# An antibody Fv against a phosphoenolpyruvate-utilizing N-terminal domain

The target is a phosphoenolpyruvate-utilizing N-terminal domain-containing protein from Gammaproteobacteria.

Target sequence (residues unprefixed): SAASNVFKRQVQAKSTLTVEEEQDRLRQAIDFTLLDLMTLTAKAEASGLDDMAAIFSGHHTLLDDPELLAAASELLQHEHCTAEYAWQQVLKEPSQQYQ

Starting Fv (heavy chain H: and light chain L:, each numbered sequentially): VH: QVQLQQSDAELVKPGASVKISCKASGYTFTNNFMHWAKQKPEQGLEWIGYIYLGDGRTKYNEKFKGKATLTADKSSSTAYMQLNSLTSEDSAVYFCKRLQFAHWGQGTTLTVSS VL: DIQMTQSPASLSVSVGETVTITCRASENIRKFLAWYQQKQGKSPQLLVYAASNLYDGVPSRFSGSGSGTQYSLKINSLQSEDFGSYYCQHARVSPTTFGGGTRLEIK

Structure prediction before any mutation:
Amino acid sequence: SAASNVFKRQVQAKSTLTVEEEQDRLRQAIDFTLLDLMTLTAKAEASGLDDMAAIFSGHHTLLDDPELLAAASELLQHEHCTAEYAWQQVLKEPSQQYQ
Amino acid sequence: QVQLQQSDAELVKPGASVKISCKASGYTFTNNFMHWAKQKPEQGLEWIGYIYLGDGRTKYNEKFKGKATLTADKSSSTAYMQLNSLTSEDSAVYFCKRLQFAHWGQGTTLTVSS
Amino acid sequence: DIQMTQSPASLSVSVGETVTITCRASENIRKFLAWYQQKQGKSPQLLVYAASNLYDGVPSRFSGSGSGTQYSLKINSLQSEDFGSYYCQHARVSPTTFGGGTRLEIK
């Protein structure tokens, strides 16, 4: 899935980078995932896999939520944690909603 | 196979409300989002919002909060958009769409005329 | 909200010419951009996604390019079936917004 490449890593809770650097890393990771989901959606549709296309498009719709990015950014500022750690924390809540 | 069939064109008076339907077939309705868009000839396309068909959760473009209300009926596999307090600015073609970039309905033309 | 400025608004050209349509975003959209073709009375049809990826079934005379805030759709050797309207759309962050459109007319 679109999240697998960016979010499988074991992550450090504390960061040696600036908060601004971690926020940029977070935005880049989300961008990669969203671009991957766009490609997967287009390929699934072209192959006639309509239910799969809808799953990928739906994930894009949820990850494109500015509230999710804002929550991760707040955690970065408060904890001075890594982008990976912040993203993992906020994804636990959205992934439960998928179920 | 996947089809989105929208309701017929509407001619209505200012101040009225209208409910546009979008009937889905050829896929599992409840595990999907349905997006809506507005198109005026000289102003192009605007995203209105979405509804998650599994639990009815919605998100709206701020511009359309209070104007549009998105609902769905699982038993008929139909999504709806109600537009309230119509003015001439609401005259447009309205599309439902299953995917963020593809699978558009055929469009429903709304004309608000006094 | 991110604003998309599309130009030109309209263009009259002959079959066989090369056309370039541009979109400028008010902030960096990192290639989260799609291009659509729309024929009169029809729904929009996807041409290009992620700025430069051609959607399956779209003729190779269409190409997309760009990064950051500036993006282009190019049509080489225009064919009669290419006349219609074209729109860009960013998908960088909600709400997604569209360019104002380009009407491509036969001269």

All structures and binding effects here come from computation rather than measurement.

## Loops of both chains

Problem: Is a variant with H:L99M and L:F32Y predicted to out-bind the starting design, our baseline?

Solution: No, it falls short. These mutations put a flexible methionine in CDR-H3 and add a hydroxyl in CDR-L1. Neither design docks convincingly, so contacts cannot explain the difference.

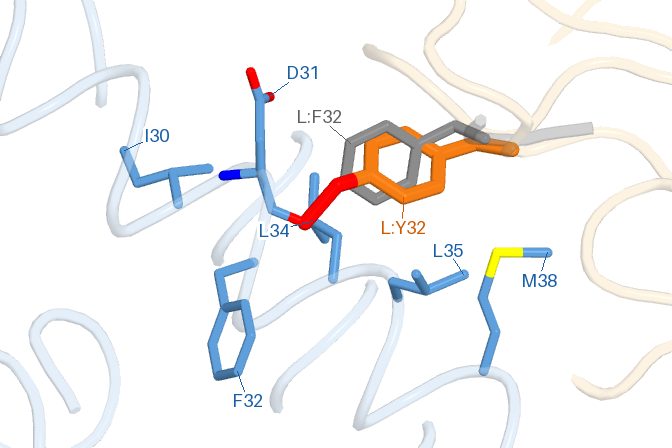
L:F32Y near target Asp31, Leu34, Leu35 and Met38, with the old side chain gray, the new one orange and target residues blue. In every panel, a dashed line is a polar contact in that particular model; a bond that most other predictions lack is treated as absent in the text.

Problem: Determine whether predicted binding rises after H:F101L.

Solution: No, it falls. CDR-H3 trades an aromatic ring for a smaller aliphatic side chain, but there is no reliable pose to interpret.

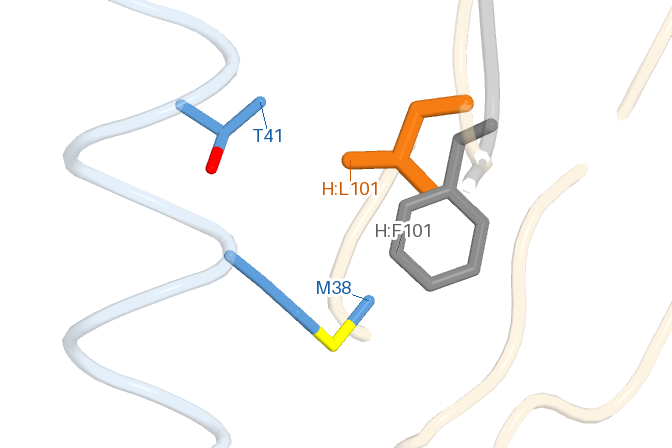
H:F101L with target Met38 and Thr41.

Problem: Does L:Y55W make this a better or a worse binder in the model?

Solution: A worse binder. CDR-L2 gains a bulkier ring, and its placement against the target stays uncertain.

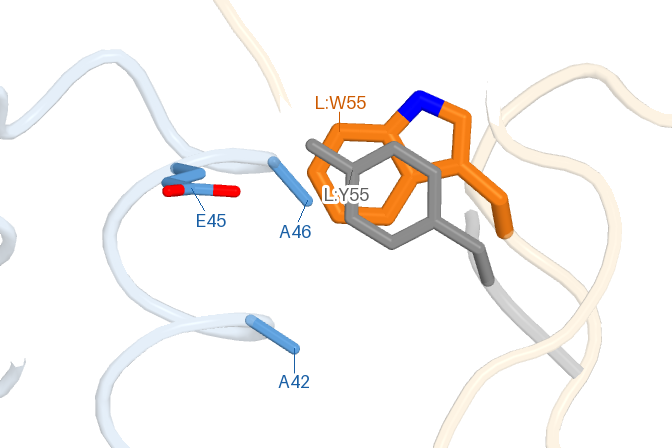
L:Y55W with target Ala42, Glu45 and Ala46.

Problem: Does predicted binding survive H:N32F and L:R92K intact?

Solution: No, it weakens. CDR-H1 gains a hydrophobic ring while CDR-L3 keeps its positive charge. With no dependable pose, the cause is unclear, and the starting design remains the baseline.

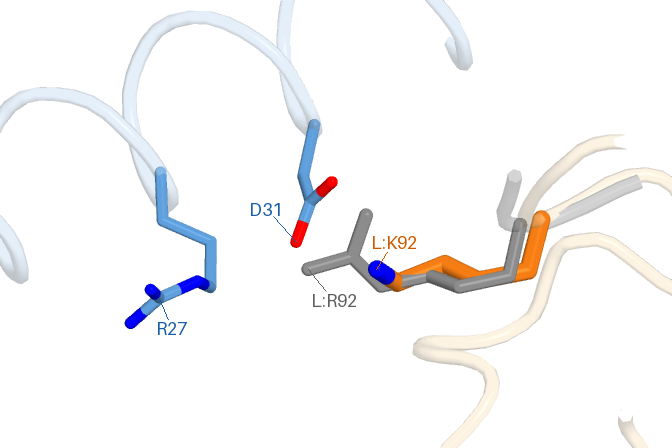
L:R92K with target Arg27 and Asp31.

## CDR-L3 and CDR-H1

Problem: True or false: compared with the baseline, L:S94R changes predicted binding very little.

Solution: False; it improves greatly. The serine design has no trustworthy pose, whereas L:Arg94 in CDR-L3 hydrogen-bonds to the backbone of target Thr61 and Asp64 and rests against Asp64 and Pro66. Arginine's reach and hydrogen-bond donors probably anchor the Fv where a target helix gives way to an acidic loop. This variant becomes the baseline.

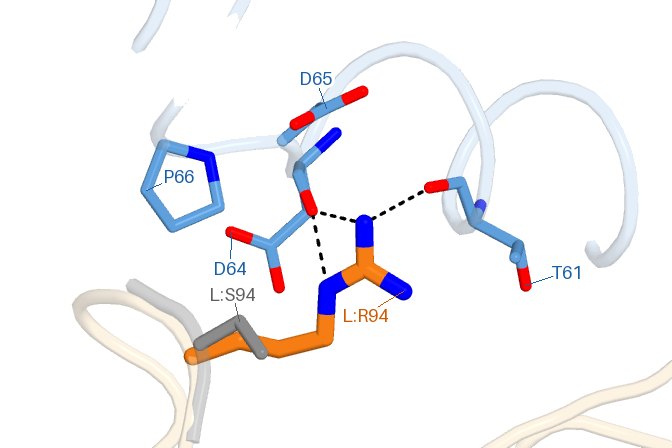
L:S94R with target Thr61, Asp64, Asp65 and Pro66.

Problem: Comment on whether H:N32D favours or disfavours modelled binding.

Solution: It disfavours binding. In CDR-H1, the aspartate sits against target Ala54, which the asparagine only grazes. However, H:His35 loses its hydrogen bond to Thr61, and the backbones of H:Gln100 and H:Phe101 lose theirs to Glu45. Extra negative charge may unsettle the heavy chain on this acidic surface. The baseline stands.

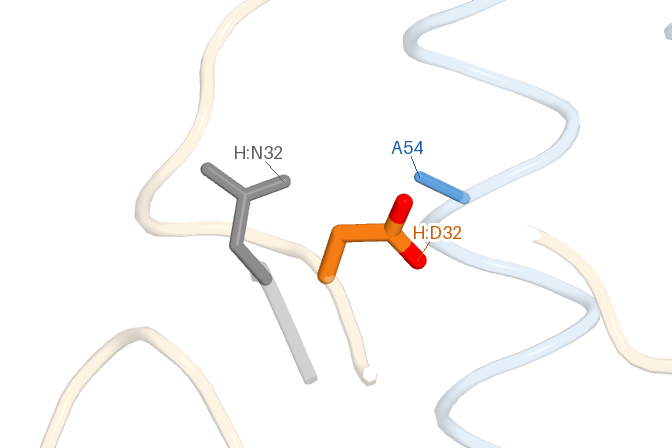
H:N32D with target Ala54.

Problem: Can the L:V93P variant out-bind the baseline in the prediction?

Solution: Yes, it can. Valine only brushes target Asp64, and proline makes similarly faint contact with Asp64 and Pro66. More changes nearby: L:Arg92 moves away from the like-charged Arg27 and lies against Leu34, while L:Arg30 meets Arg27 and L:Phe32 meets Met38. Although L:Arg94 loses its packing on Pro66, proline plausibly holds CDR-L3 in a more useful shape. The mutation is kept.

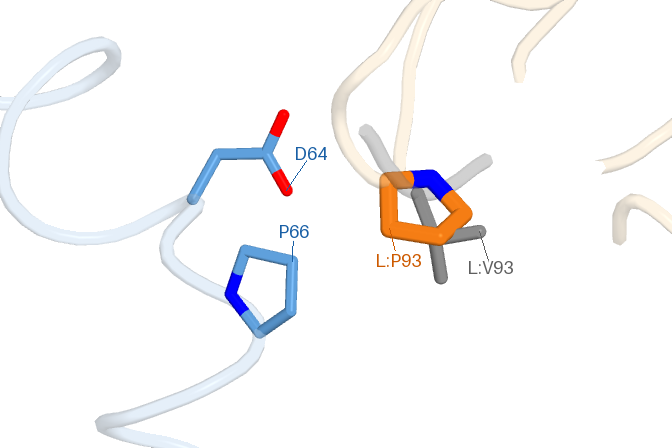
L:V93P with target Asp64 and Pro66.

## The helical face around Met38 and Glu45

Problem: Determine whether predicted binding rises after H:Q100L and L:Y55F.

Solution: Yes, it rises. In CDR-H3, leucine retains glutamine's contact with target His60 and its backbone hydrogen bonds to Glu45 and Ser57, and adds packing against Met38 and Thr41. In CDR-L2, phenylalanine gives up tyrosine's hydrogen bond to the Ala46 backbone but covers Glu45 as well as Ala42 and Ala46. H:Arg98 also gains a salt bridge to Asp50. Nonpolar side chains seem to suit these patches, though the credit cannot be divided. Both mutations join the baseline.

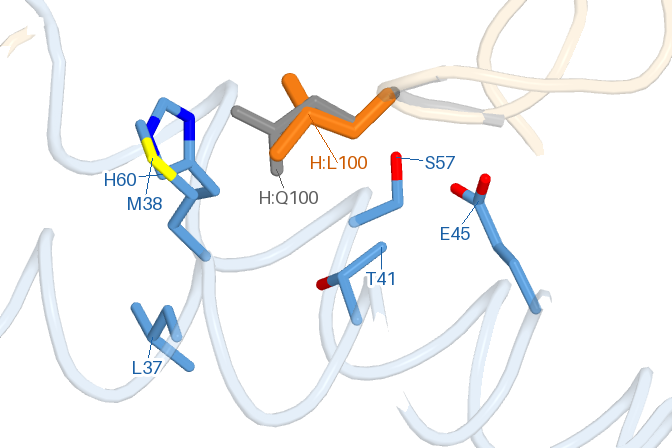
H:Q100L with target Met38, Thr41, Glu45, Ser57 and His60.

Problem: Would you expect H:L100E to give a better or a worse binder?

Solution: A much worse binder is predicted. Glutamate hydrogen-bonds to target His60 but gives up leucine's packing on Met38 and Thr41 and the backbone bond to Glu45. Its charge lands near Asp64, and the H:Arg98 bridge to Asp50 breaks. Since neutral glutamine is tolerated here, repulsion probably compounds the lost packing. Leucine stays.

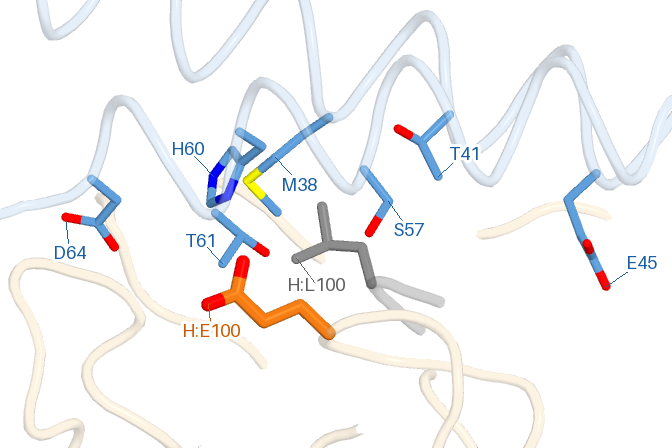
H:L100E with target Met38, Thr41, Glu45, His60 and Asp64.

Problem: Does modelled binding survive L:F32A intact?

Solution: No, it weakens sharply. The CDR-L1 phenylalanine spans target Asp31, Leu34, Leu35 and Met38, while alanine scarcely reaches the last two. H:Leu100 and H:Phe101 also lose their backbone bonds to Glu45. The ring likely both covers this hydrophobic stripe and helps seat the Fv, and it is retained.

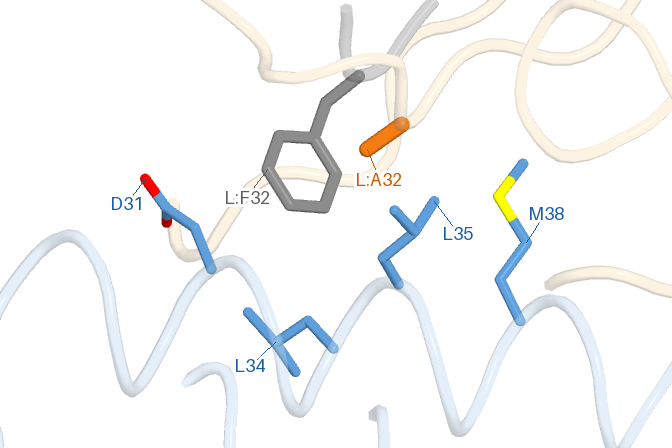
L:F32A with target Asp31, Leu34, Leu35 and Met38.

Problem: True or false: together, H:R98S and H:L100V change predicted binding very little.

Solution: False; it deteriorates greatly. Serine makes no lasting contact where arginine pairs with target Asp50. The shorter valine touches Thr41 and Ser57 but lacks leucine's packing on Met38 and His60 and both backbone bonds. Either CDR-H3 mutation could be responsible, and neither is kept.

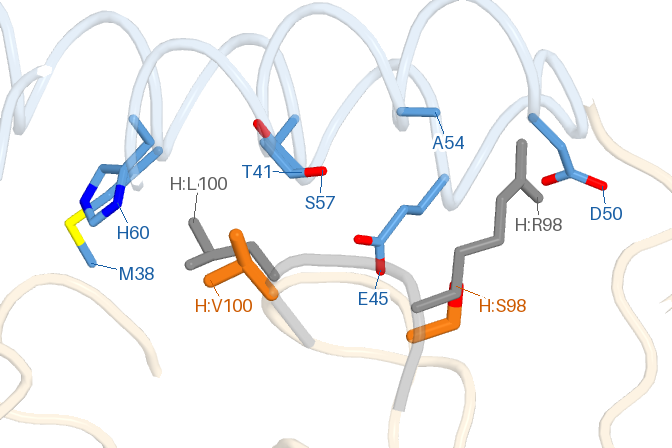
H:R98S and H:L100V with target Met38, Thr41, Asp50, Ser57 and His60.

Problem: Comment on whether H:L99W favours or disfavours predicted binding.

Solution: It disfavours binding. Leucine nestles against target Glu45, Ala53 and Ala54, whereas tryptophan hydrogen-bonds to His60 and, through its backbone, Ser57. Despite new bonds from H:Thr28 to Asp51, the variant loses the salt bridges from H:Arg98 to Asp50 and H:Lys59 to Asp65, plus the H:His35 bond to Thr61. The large ring may displace the heavy chain. The baseline is unchanged.

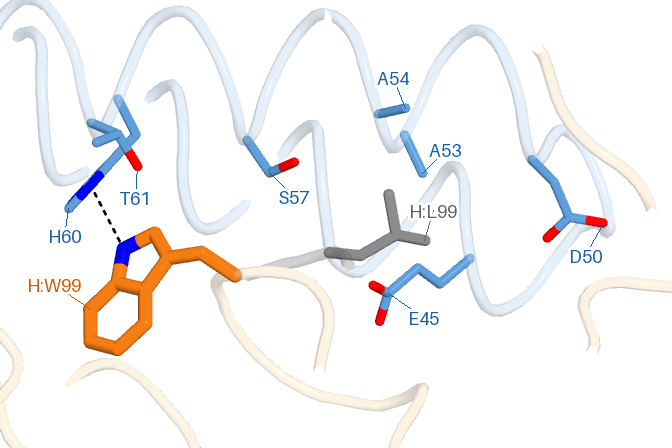
H:L99W with target Glu45, Ala53, Ala54, Ser57 and His60.

Problem: Is the H:F101I variant predicted to out-bind the baseline?

Solution: No, it falls far short. Phenylalanine lies across target Met38, Ala42 and Glu45, with a backbone bond to Glu45. Isoleucine just skims Met38, and the neighbouring H:Leu100 and H:Ala102 lose their backbone bonds to Glu45 too. As leucine also fares worse in the starting design, hydrophobicity alone seems insufficient, and the flat ring probably matters. Phenylalanine stays.

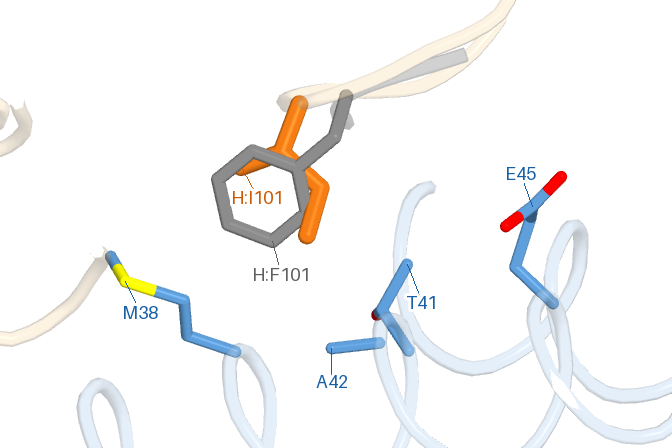
H:F101I with target Met38, Thr41, Ala42 and Glu45.

## The CDR3 loops and light-chain framework

Problem: Determine whether computed binding rises after L:P93R.

Solution: No, it falls. Proline lightly touches target Asp64 and Pro66, while arginine only grazes Asp64 and forms no salt bridge. L:Arg30 also loses its packing on Arg27 and Asp31. As with valine, the comparison suggests that this position mainly shapes the loop. Proline remains.

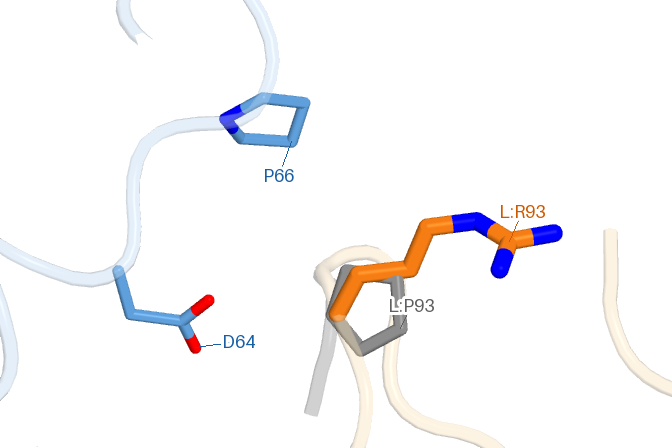
L:P93R with target Asp64 and Pro66.

Problem: Do H:F101R and L:Y49H make a better or a worse binder in the model?

Solution: A far worse binder. Arginine finds no stable contact in place of phenylalanine's hold on target Met38, Ala42 and Glu45. In the framework, histidine keeps only Met38 of tyrosine's partners, losing Thr39 and Ala42. Uncovering this largely nonpolar surface is the likely cost, though the two effects cannot be separated. Both mutations are dropped.

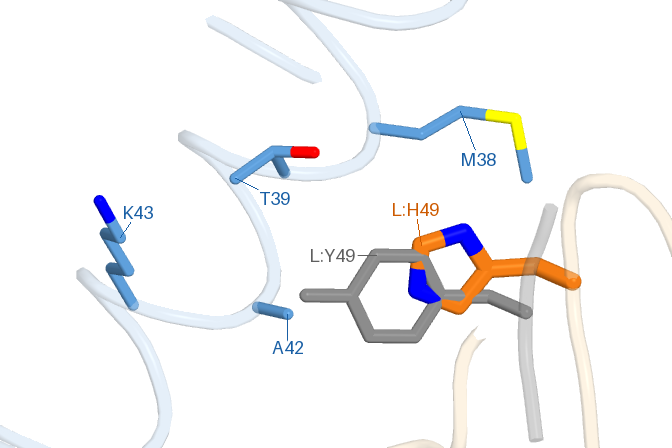
L:Y49H with target Met38, Thr39, Ala42 and Lys43.

## What the target wants

The best design carries H:Q100L, L:Y55F, L:V93P and L:S94R. It is predicted to bind far better than the starting Fv, with moderate confidence in the modelled interface.

Final sequence: VH: QVQLQQSDAELVKPGASVKISCKASGYTFTNNFMHWAKQKPEQGLEWIGYIYLGDGRTKYNEKFKGKATLTADKSSSTAYMQLNSLTSEDSAVYFCKRLLFAHWGQGTTLTVSS VL: DIQMTQSPASLSVSVGETVTITCRASENIRKFLAWYQQKQGKSPQLLVYAASNLFDGVPSRFSGSGSGTQYSLKINSLQSEDFGSYYCQHARPRPTTFGGGTRLEIK

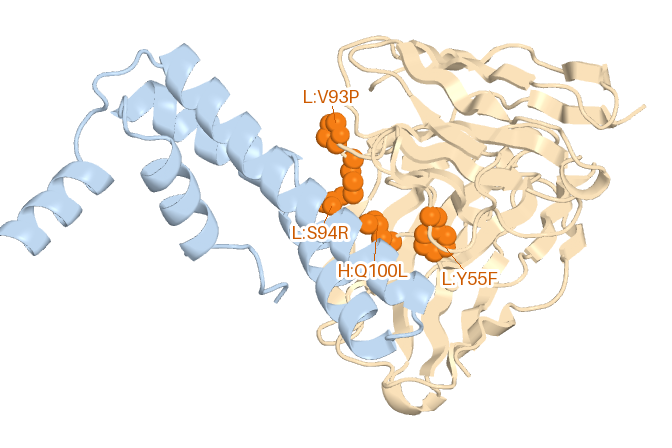
The final complex, with the target pale blue, the binder pale orange and side chains that differ from the start as orange spheres.

The predictions favour nonpolar coverage of the target helix from Leu34 to Ala46, centred on Met38. Aromatic rings at L:Phe32 and H:Phe101 have the clearest support, with L:Tyr49 and L:Phe55 alongside. Leucines suit H:99 and H:100, where CDR-H3 also hydrogen-bonds through its backbone to Glu45 and Ser57.

Around that core, the models favour well-placed positive side chains: L:Arg94 at the Thr61 and Asp64 backbone, H:Arg98 at Asp50, L:Arg92 at Asp31 and Asp64, and H:Lys59 at Asp65 and Glu67. Proline at L:93 appears to support this arrangement, and H:His35 adds a hydrogen bond to Thr61.

They disfavour acidic residues at H:32 and H:100, smaller aliphatic replacements for L:Phe32 or H:Phe101, tryptophan at H:99, and arginine in place of L:Pro93.